Mutating a nanobody against YtxJ

The target is the bacillithiol system redox-active protein YtxJ from an Acidobacteriota bacterium.

Target sequence: MTTYQEIESKTKLEELIRSTREHPLLIFKHSNSCGISNRAFDEFQKYLDTPESASVGNYVIVVQNSREASDELERLTGIRHESPQAILVNKGKAIWSDSHMALKKGLLLDALKNLSL

Starting nanobody binder, numbered sequentially rather than by an antibody scheme: EVQLVESGGGLVQPGGSLRLSCAASDYTSSKYSFGWYRQAPGKGREFVAAINPFGQTFYADSVKGRFTISRDNSKNTVYLQMNSLRAEDTAVYYCAAVSLDLPFKTYWGQGTQVTVSS

Folding the sequences together gives this model.
């Protein structure tokens, strides 16, 4: 039911950001030692159970597993790092982001409305 | 609003193949993500495969390498090619369409039964 991939390296992140020239991505930054982030991650998994979530590629950075990927996402998008945080990227640019306790299933679904078709 | 009609289900032996079709009545394929879901008796509905408006495809781990989703815009039809079928693939298969325009809404077909039994 969950269809996400973890981004564990700076190189993989750079590759994925370049691929947004062709298709959008949703990237979730997760801190696995933080209670607020764990709750937001549960909401992200509920989002992944929806048909709507299959409209984009879904990815996770676990900050403890790759600080380099987290730092590179901040550098490439210009969006200050937060944890938890979700960023929708299209054509190399962040077109939506949000963080902390607001990250619920409904907000993640609403973010997809920023996709211009 | 879109209406979806699935076809191509049936009884097949393990290791066999089926192709499911999902015909969409109000088709502007550039605006919809399409997906296949399945529900076995006594279980919740589970994701199988999807194809988005950008041409990306996504698969549940349980079907990767065996199932292929595709679409034919000239026929307003989404396909699920199911190969190497197993008993655990037995389910009602549903087509879904997600509008990424207003209204942001999911539409479901009526389902088609797939039974994998020797």
């Amino acid at each position: 039911m969950t269809t996400y991939q973890e981004i564990e390296s700076k190189t993989k992140l750079e590759e994925l950001i370049r691929s947004t020239r062709e298709h959008p991505l949703l990237i979730f930054k997760h801190s696995n030692s933080c209670g607020i982030s764990n709750r937001a991650f549960d909401e992200f998994q509920k989002y992944l159970d929806t048909p709507e979530s299959a409209s984009v590629g879904n990815y996770v950075i676990v900050v403890q597993n790759s600080r380099e990927a987290s730092d590179e996402l901040e550098r490439l998008t210009g969006i200050r790092h937060e944890s938890p945080q979700a960023i929708l990227v299209n054509k190399g640019k962040a077109i939506w982001s949000d963080s902390h306790m607001a990250l619920k299933k409904g907000l993640l679904l609403d973010a997809l409305k920023n996709l211009s078709l | 609003e879109v209406q979806l009609v699935e076809s191509g289900g049936g009884l097949v032996q393990p290791g066999g193949s089926l192709r499911l079709s999902c015909a969409a009545s109000d088709y502007t394929s550039s605006k919809y993500s399409f997906g296949w879901y399945r529900q076995a008796p006594g279980k919740g509905r589970e994701f199988v495969a999807a194809i988005n408006p950008f041409g990306q495809t996504f698969y549940a781990d349980s079907v990767k390498g065996r199932f292929t989703i595709s679409r034919d815009n000239s026929k307003n039809t989404v396909y699920l090619q199911m190969n190497s079928l197993r008993a655990e693939d037995t389910a009602v298969y549903y087509c879904a369409a997600v509008s990424l325009d207003l209204p942001f809404k999911t539409y479901w077909g009526q389902g088609t039964q797939v039974t994998v039994s020797s």

All structures and binding outcomes here are computed predictions, not measurements.

1. Problem: What's the verdict on F54P, in the binder's CDR2 loop? Solution: Unfavourable, with much weaker predicted binding. F54 rests against target H23, P24 and L117, and with proline there the binder cannot be placed reliably. Proline removes the aromatic ring and restricts the backbone, and either change could be responsible.

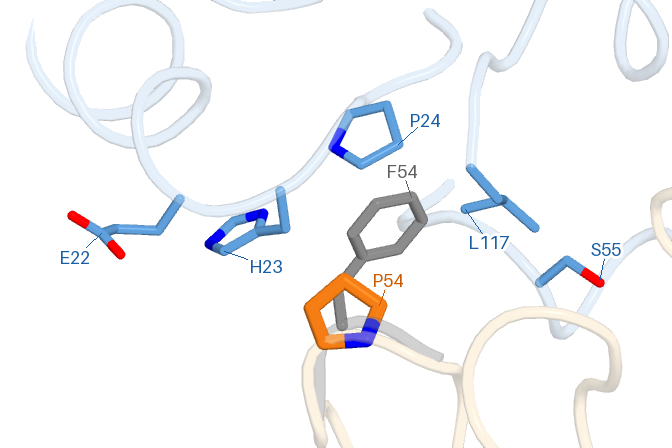
F54P overlaid on the earlier pose near target H23, P24 and L117, with the old side chain gray, the new one orange and target residues blue. In every panel, a dashed line is a polar contact in that particular model; the description keeps to bonds found in a majority of the models.

2. Problem: N52G, also in CDR2: good idea or bad idea for binding? Solution: Bad idea; modelled binding drops sharply. Binder N52 touches target S55 and hydrogen-bonds to its backbone. Glycine has no side chain to do either job, which may be why no dependable complex emerges.

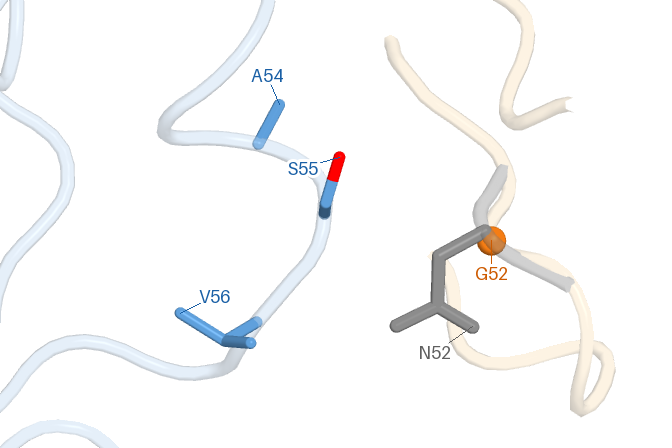
N52G overlaid on the earlier pose, beside target A54, S55 and V56.

3. Problem: Would L100T in CDR3 be expected to raise or lower binding? Solution: Lower it, most likely by a lot. Binder L100 lies against target S55 and L117, while the variant's placement is uncertain. Shorter, more polar threonine is probably a poor partner for the target's leucine.

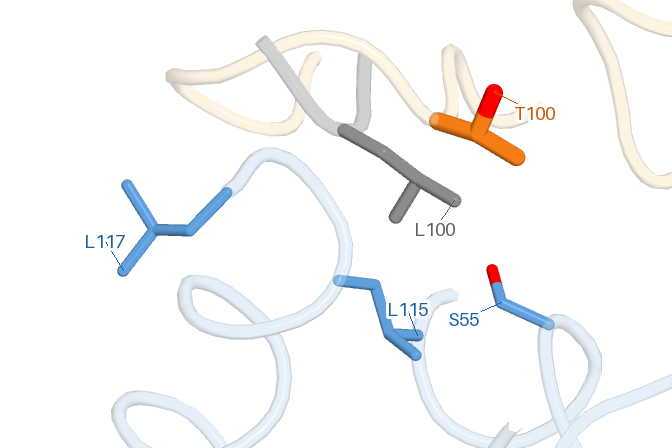
L100T with target S55, L115 and L117.

4. Problem: Up, down or flat: how does F54L affect binding? Solution: Far down, in the prediction. Leucine keeps this CDR2 position hydrophobic, yet gives no trustworthy bound structure. The patch formed by target H23, P24 and L117 seems to need a broad, flat ring.

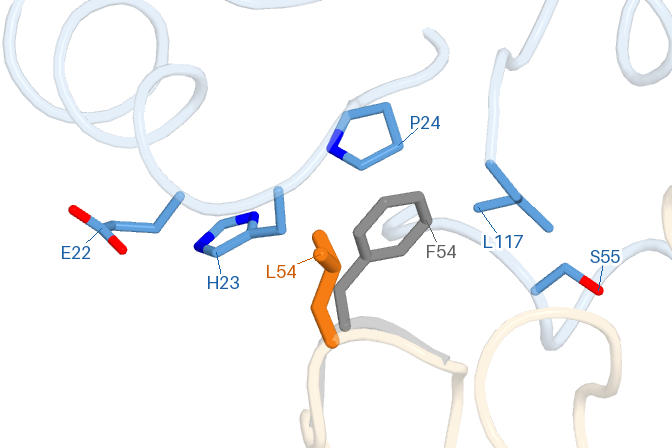
F54L superimposed on the earlier pose, near target H23, P24 and L117.

5. Problem: What's the verdict on F58Y in CDR2? Solution: Unfavourable, with a large predicted loss of binding. Binder F58 covers target A54, V56 and G57. An added hydroxyl may be awkward against these small or nonpolar residues, but the variant's model is too uncertain to show the cause.

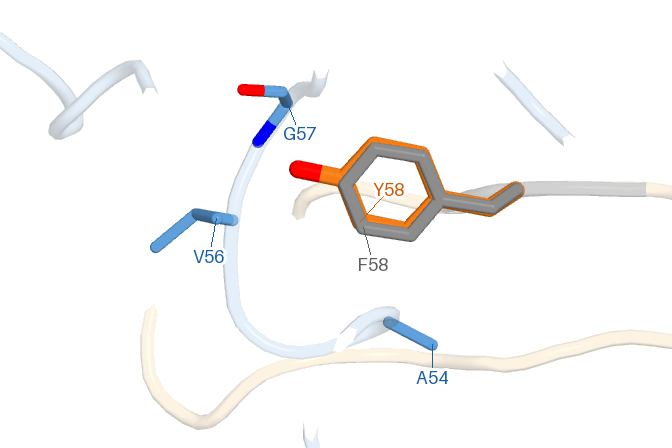
F58Y laid over the earlier pose, with target A54, V56 and G57.

6. Problem: Is F104I in CDR3 a good or a bad idea? Solution: Good idea; predicted affinity rises. Binder F104 leans on target L112 and K113, whereas I104 meets target E52. The compact, branched side chain may fit more easily among these helical residues, though the contacts alone do not explain the gain. F104I is carried forward.

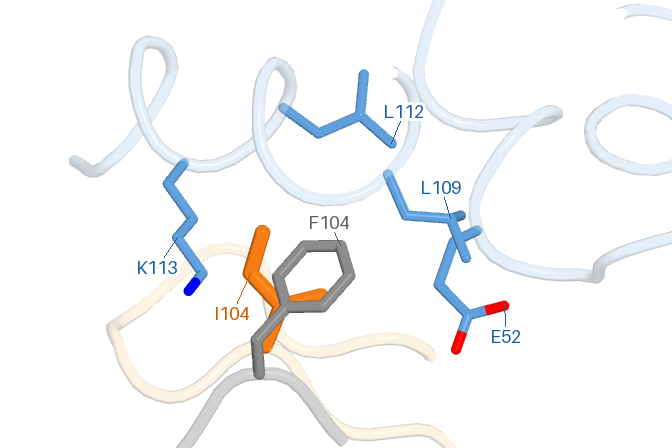
F104I among target E52, L109, L112 and K113.

7. Problem: Relative to the best design so far, which now has I104, would F54L raise or lower binding? Solution: Lower it greatly, the prediction says. Binder F54 now touches target H23 and P24, and leucine again leaves the complex unresolved. The CDR3 mutation apparently does not relieve the need for a ring in CDR2.

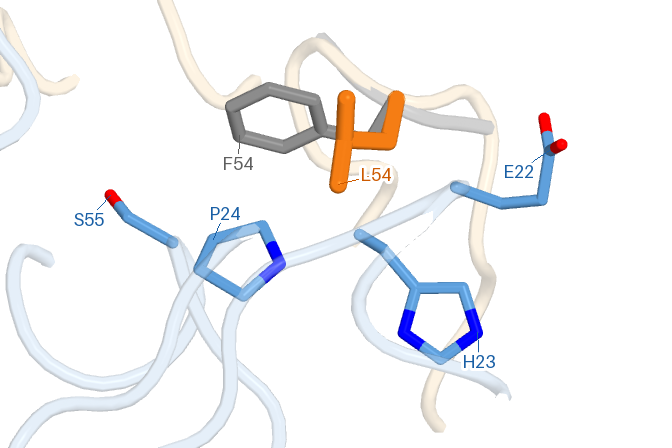
F54L overlaid on the earlier pose, beside target E22, H23, P24 and S55.

8. Problem: Up, down or flat: what does S33T in CDR1 do to binding? Solution: Up, as modelled. Binder S33 hydrogen-bonds to target S55. Threonine keeps that bond and also nestles against target A54 and S55, while binder N52 gains a hydrogen bond to the backbone of target A54. The extra methyl group probably fills a small gap without sacrificing the hydroxyl. S33T is kept.

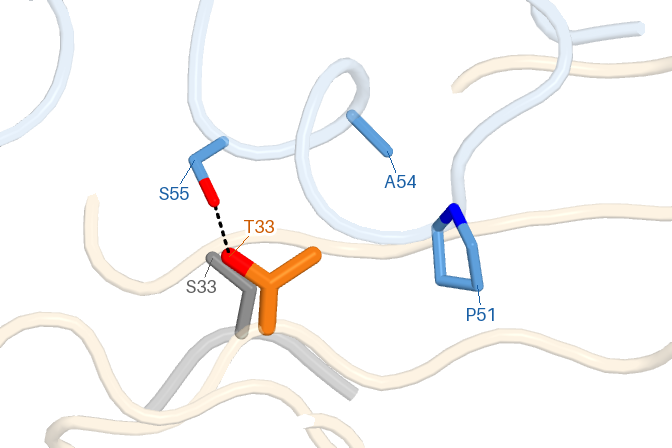
S33T with target P51, A54 and S55.

9. Problem: What's the verdict on F58Y with T33 and I104 in the binder? Solution: Unfavourable, with weaker predicted binding. F58 contacts target A54 and G57 here. Tyrosine keeps A54, trades G57 for target T2 and hydrogen-bonds to the backbone of target V56. That bond may not repay the cost of taking the hydroxyl out of water.

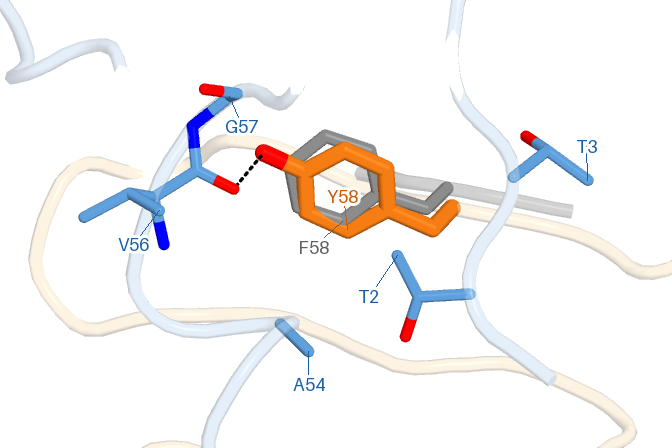
F58Y with target T2, A54, V56 and G57.

10. Problem: F54I in CDR2: good idea or bad idea? Solution: Bad idea; computed binding falls steeply. With isoleucine replacing the ring that lies on target H23 and P24, no convincing binding arrangement is found. As with leucine, hydrophobicity alone appears insufficient.

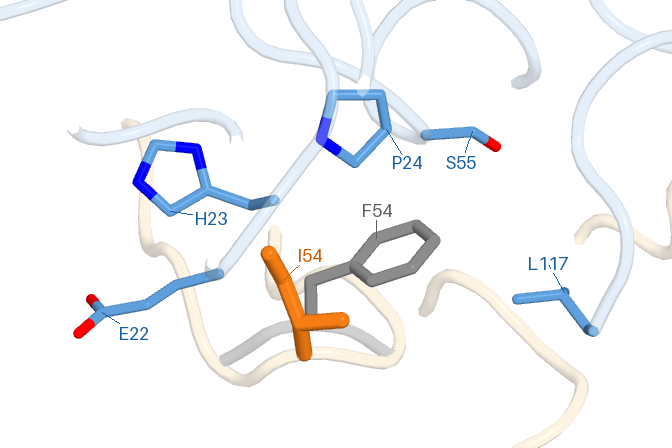
F54I superimposed on the earlier pose, near target H23, P24 and L117.

11. Problem: Would N52D in CDR2 be expected to raise or lower binding? Solution: Lower it, most likely severely. Binder N52 now hydrogen-bonds to the backbone of target A54 and S55, while the aspartate variant has no reliable placement. Aspartate has a similar shape but lacks the amide's donor hydrogens, and its negative charge probably suits backbone carbonyls poorly.

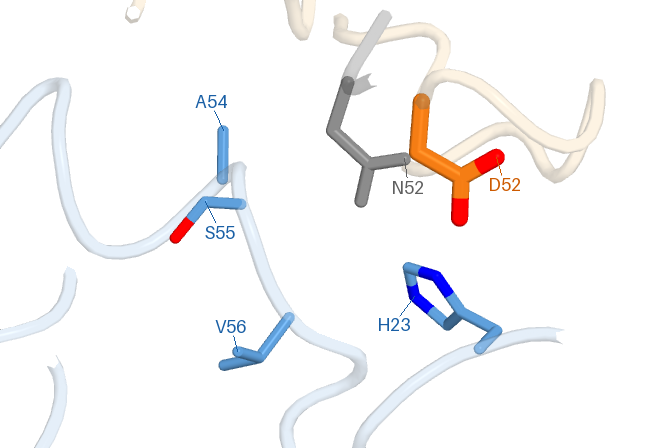
N52D with target H23, A54, S55 and V56.

12. Problem: Up, down or flat: how does Y59N in CDR2 affect binding? Solution: Flat, with predicted binding about the same. Tyrosine and asparagine both only graze target T3, so there is probably little to gain or lose in the swap. The binder keeps Y59.

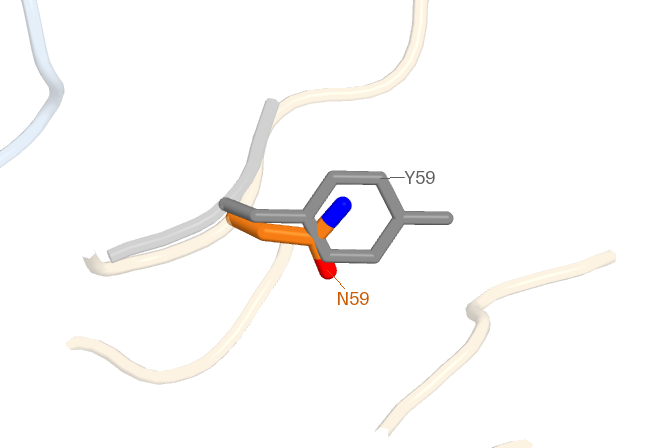
Y59N, with no target residue near enough to draw.

13. Problem: What's the verdict on N52R in CDR2? Solution: Unfavourable, with far weaker binding expected. Arginine preserves the hydrogen bonds to the backbone of target A54 and S55 and adds one to target V56, while binder L100 picks up target L112. However, binder F54 loses its hold on target H23 and P24. The long side chain plausibly dislodges that ring, at a cost greater than the new contacts return.

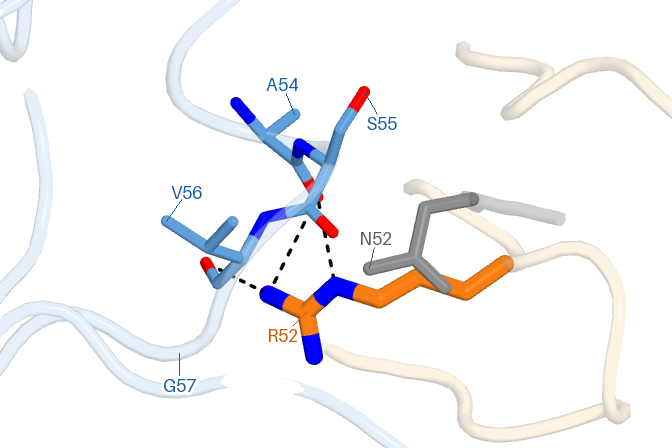
N52R with target A54, S55, V56 and G57.

14. Problem: Is F54W in CDR2 a good or a bad idea? Solution: Good idea; modelled affinity rises. Tryptophan stays on target H23 and P24 and extends to target L115 and L117. Its larger ring system seems to bridge the two loop segments, outweighing the loss of binder N52's hydrogen bond to the backbone of target A54. F54W joins the best design so far.

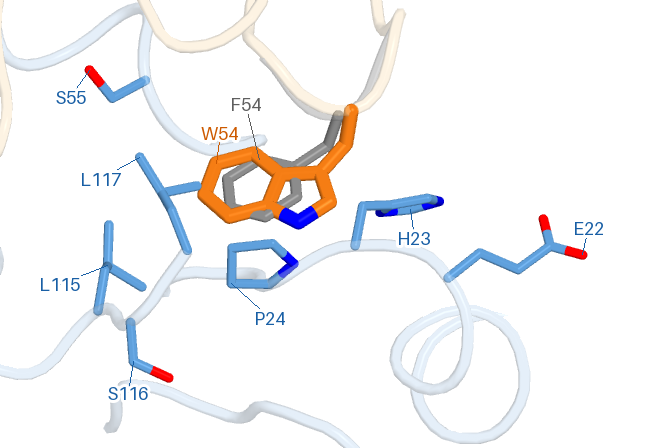
F54W with target H23, P24, L115 and L117.

15. Problem: Would T106S in CDR3 be expected to raise or lower binding? Solution: Neither; predicted binding is about unchanged. Binder T106 touches target P51 and hydrogen-bonds to target E52, whereas serine only brushes them. Those contacts therefore seem to contribute little. T106 stays.

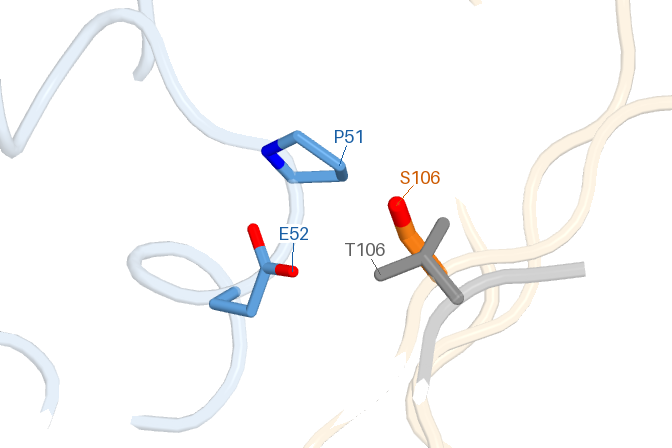
T106S beside target P51 and E52.

16. Problem: Up, down or flat: what does Q56T in CDR2 do to binding? Solution: Down, by a wide predicted margin. Binder Q56 lies against target H23 and hydrogen-bonds to it, but threonine scarcely reaches that residue. Both side chains are polar, so glutamine's length is probably what counts.

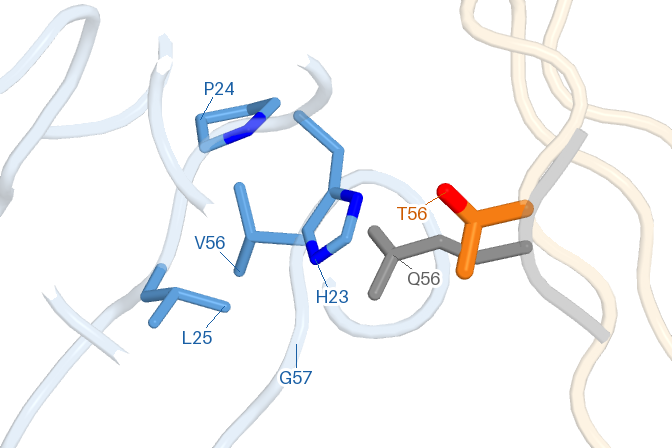
Q56T with target H23, P24 and L25.

17. Problem: What's the verdict on T106W in CDR3? Solution: Unfavourable, with much weaker computed binding. Replacing the threonine next to target P51 and E52 leaves no credible bound arrangement. Since serine is tolerated, excess bulk is a likelier cause than the missing threonine contacts.

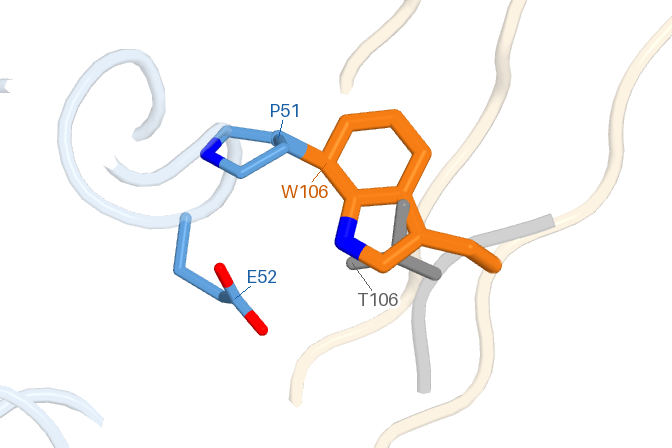
T106W beside target P51 and E52.

18. Problem: W54M in CDR2: good idea or bad idea? Solution: Bad idea; predicted binding drops heavily. Tryptophan spans target H23, P24, L115 and L117, while methionine merely skims target E22, H23, P24 and S55. Binder Q56 also loses its hydrogen bond to target H23, suggesting that the ring helps hold its neighbour in position.

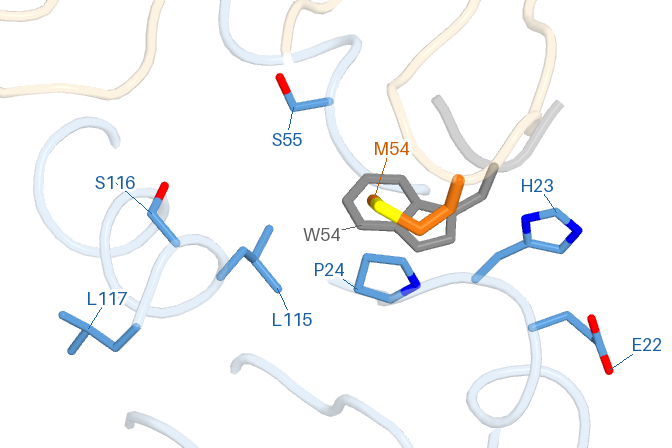
W54M with target E22, H23, P24, S55, L115 and L117.

19. Problem: Relative to the best design so far, would V98K in CDR3 be expected to raise or lower binding? Solution: Lower it, most likely by a great deal. Binder V98 sits against target P51 and E52. Lysine could in principle pair with that glutamate, but the variant cannot be positioned with confidence. A long, charged side chain probably does not fit the space valine fills.

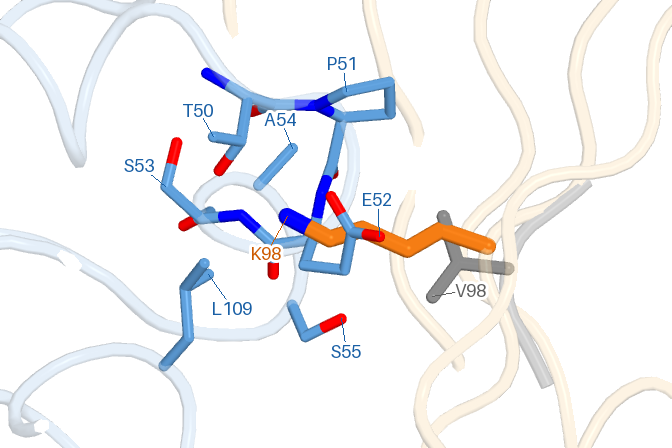
V98K overlaid on the earlier pose, near target P51, E52 and S55.

The best design overall carries S33T/F54W/F104I. Its complex is modelled with confidence, and it is predicted to bind far better than the starting nanobody.

Final sequence: EVQLVESGGGLVQPGGSLRLSCAASDYTSSKYTFGWYRQAPGKGREFVAAINPWGQTFYADSVKGRFTISRDNSKNTVYLQMNSLRAEDTAVYYCAAVSLDLPIKTYWGQGTQVTVSS

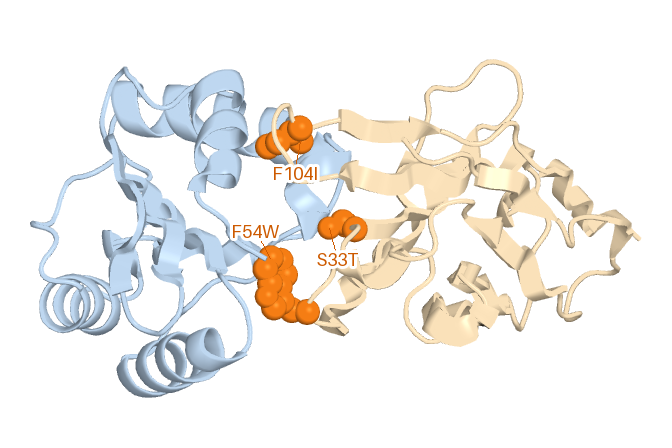
The final complex, with the target pale blue, the binder pale orange and the side chains that differ from the start as orange spheres.

What does this target want from a binder? In CDR2, the predictions favour a large aromatic residue at position 54, with tryptophan the best of those tried, covering target H23, P24, L115 and L117. Beside it they favour two neutral amides: N52 to hydrogen-bond to the backbone of target S55, and the longer Q56 to reach target H23. At binder position 58, phenylalanine is preferred to tyrosine over target A54, V56 and G57. In CDR1, T33 offers target S55 both a hydrogen bond and close packing.

In CDR3, the predictions favour aliphatic side chains of moderate size: V98 against target P51 and E52, L100 against target S55, L115 and L117, and isoleucine at 104. In the final model I104 lies on target L112 and K113 rather than E52, so its exact partners are less certain. Binder position 106 accepts a small residue, threonine or serine. Framework residues Y37 and W108 also contact target P51, and F47 contacts target M1 and T2, though no trial tests them.

The predictions argue against removing the binder's aromatic ring at 54, putting glycine or a charge at 52, substituting threonine at 56 or 100, and introducing lysine at 98 or tryptophan at 106. They also caution against judging a mutation by the hydrogen bonds it adds, since N52R and F58Y each gain one in a model and still weaken predicted binding.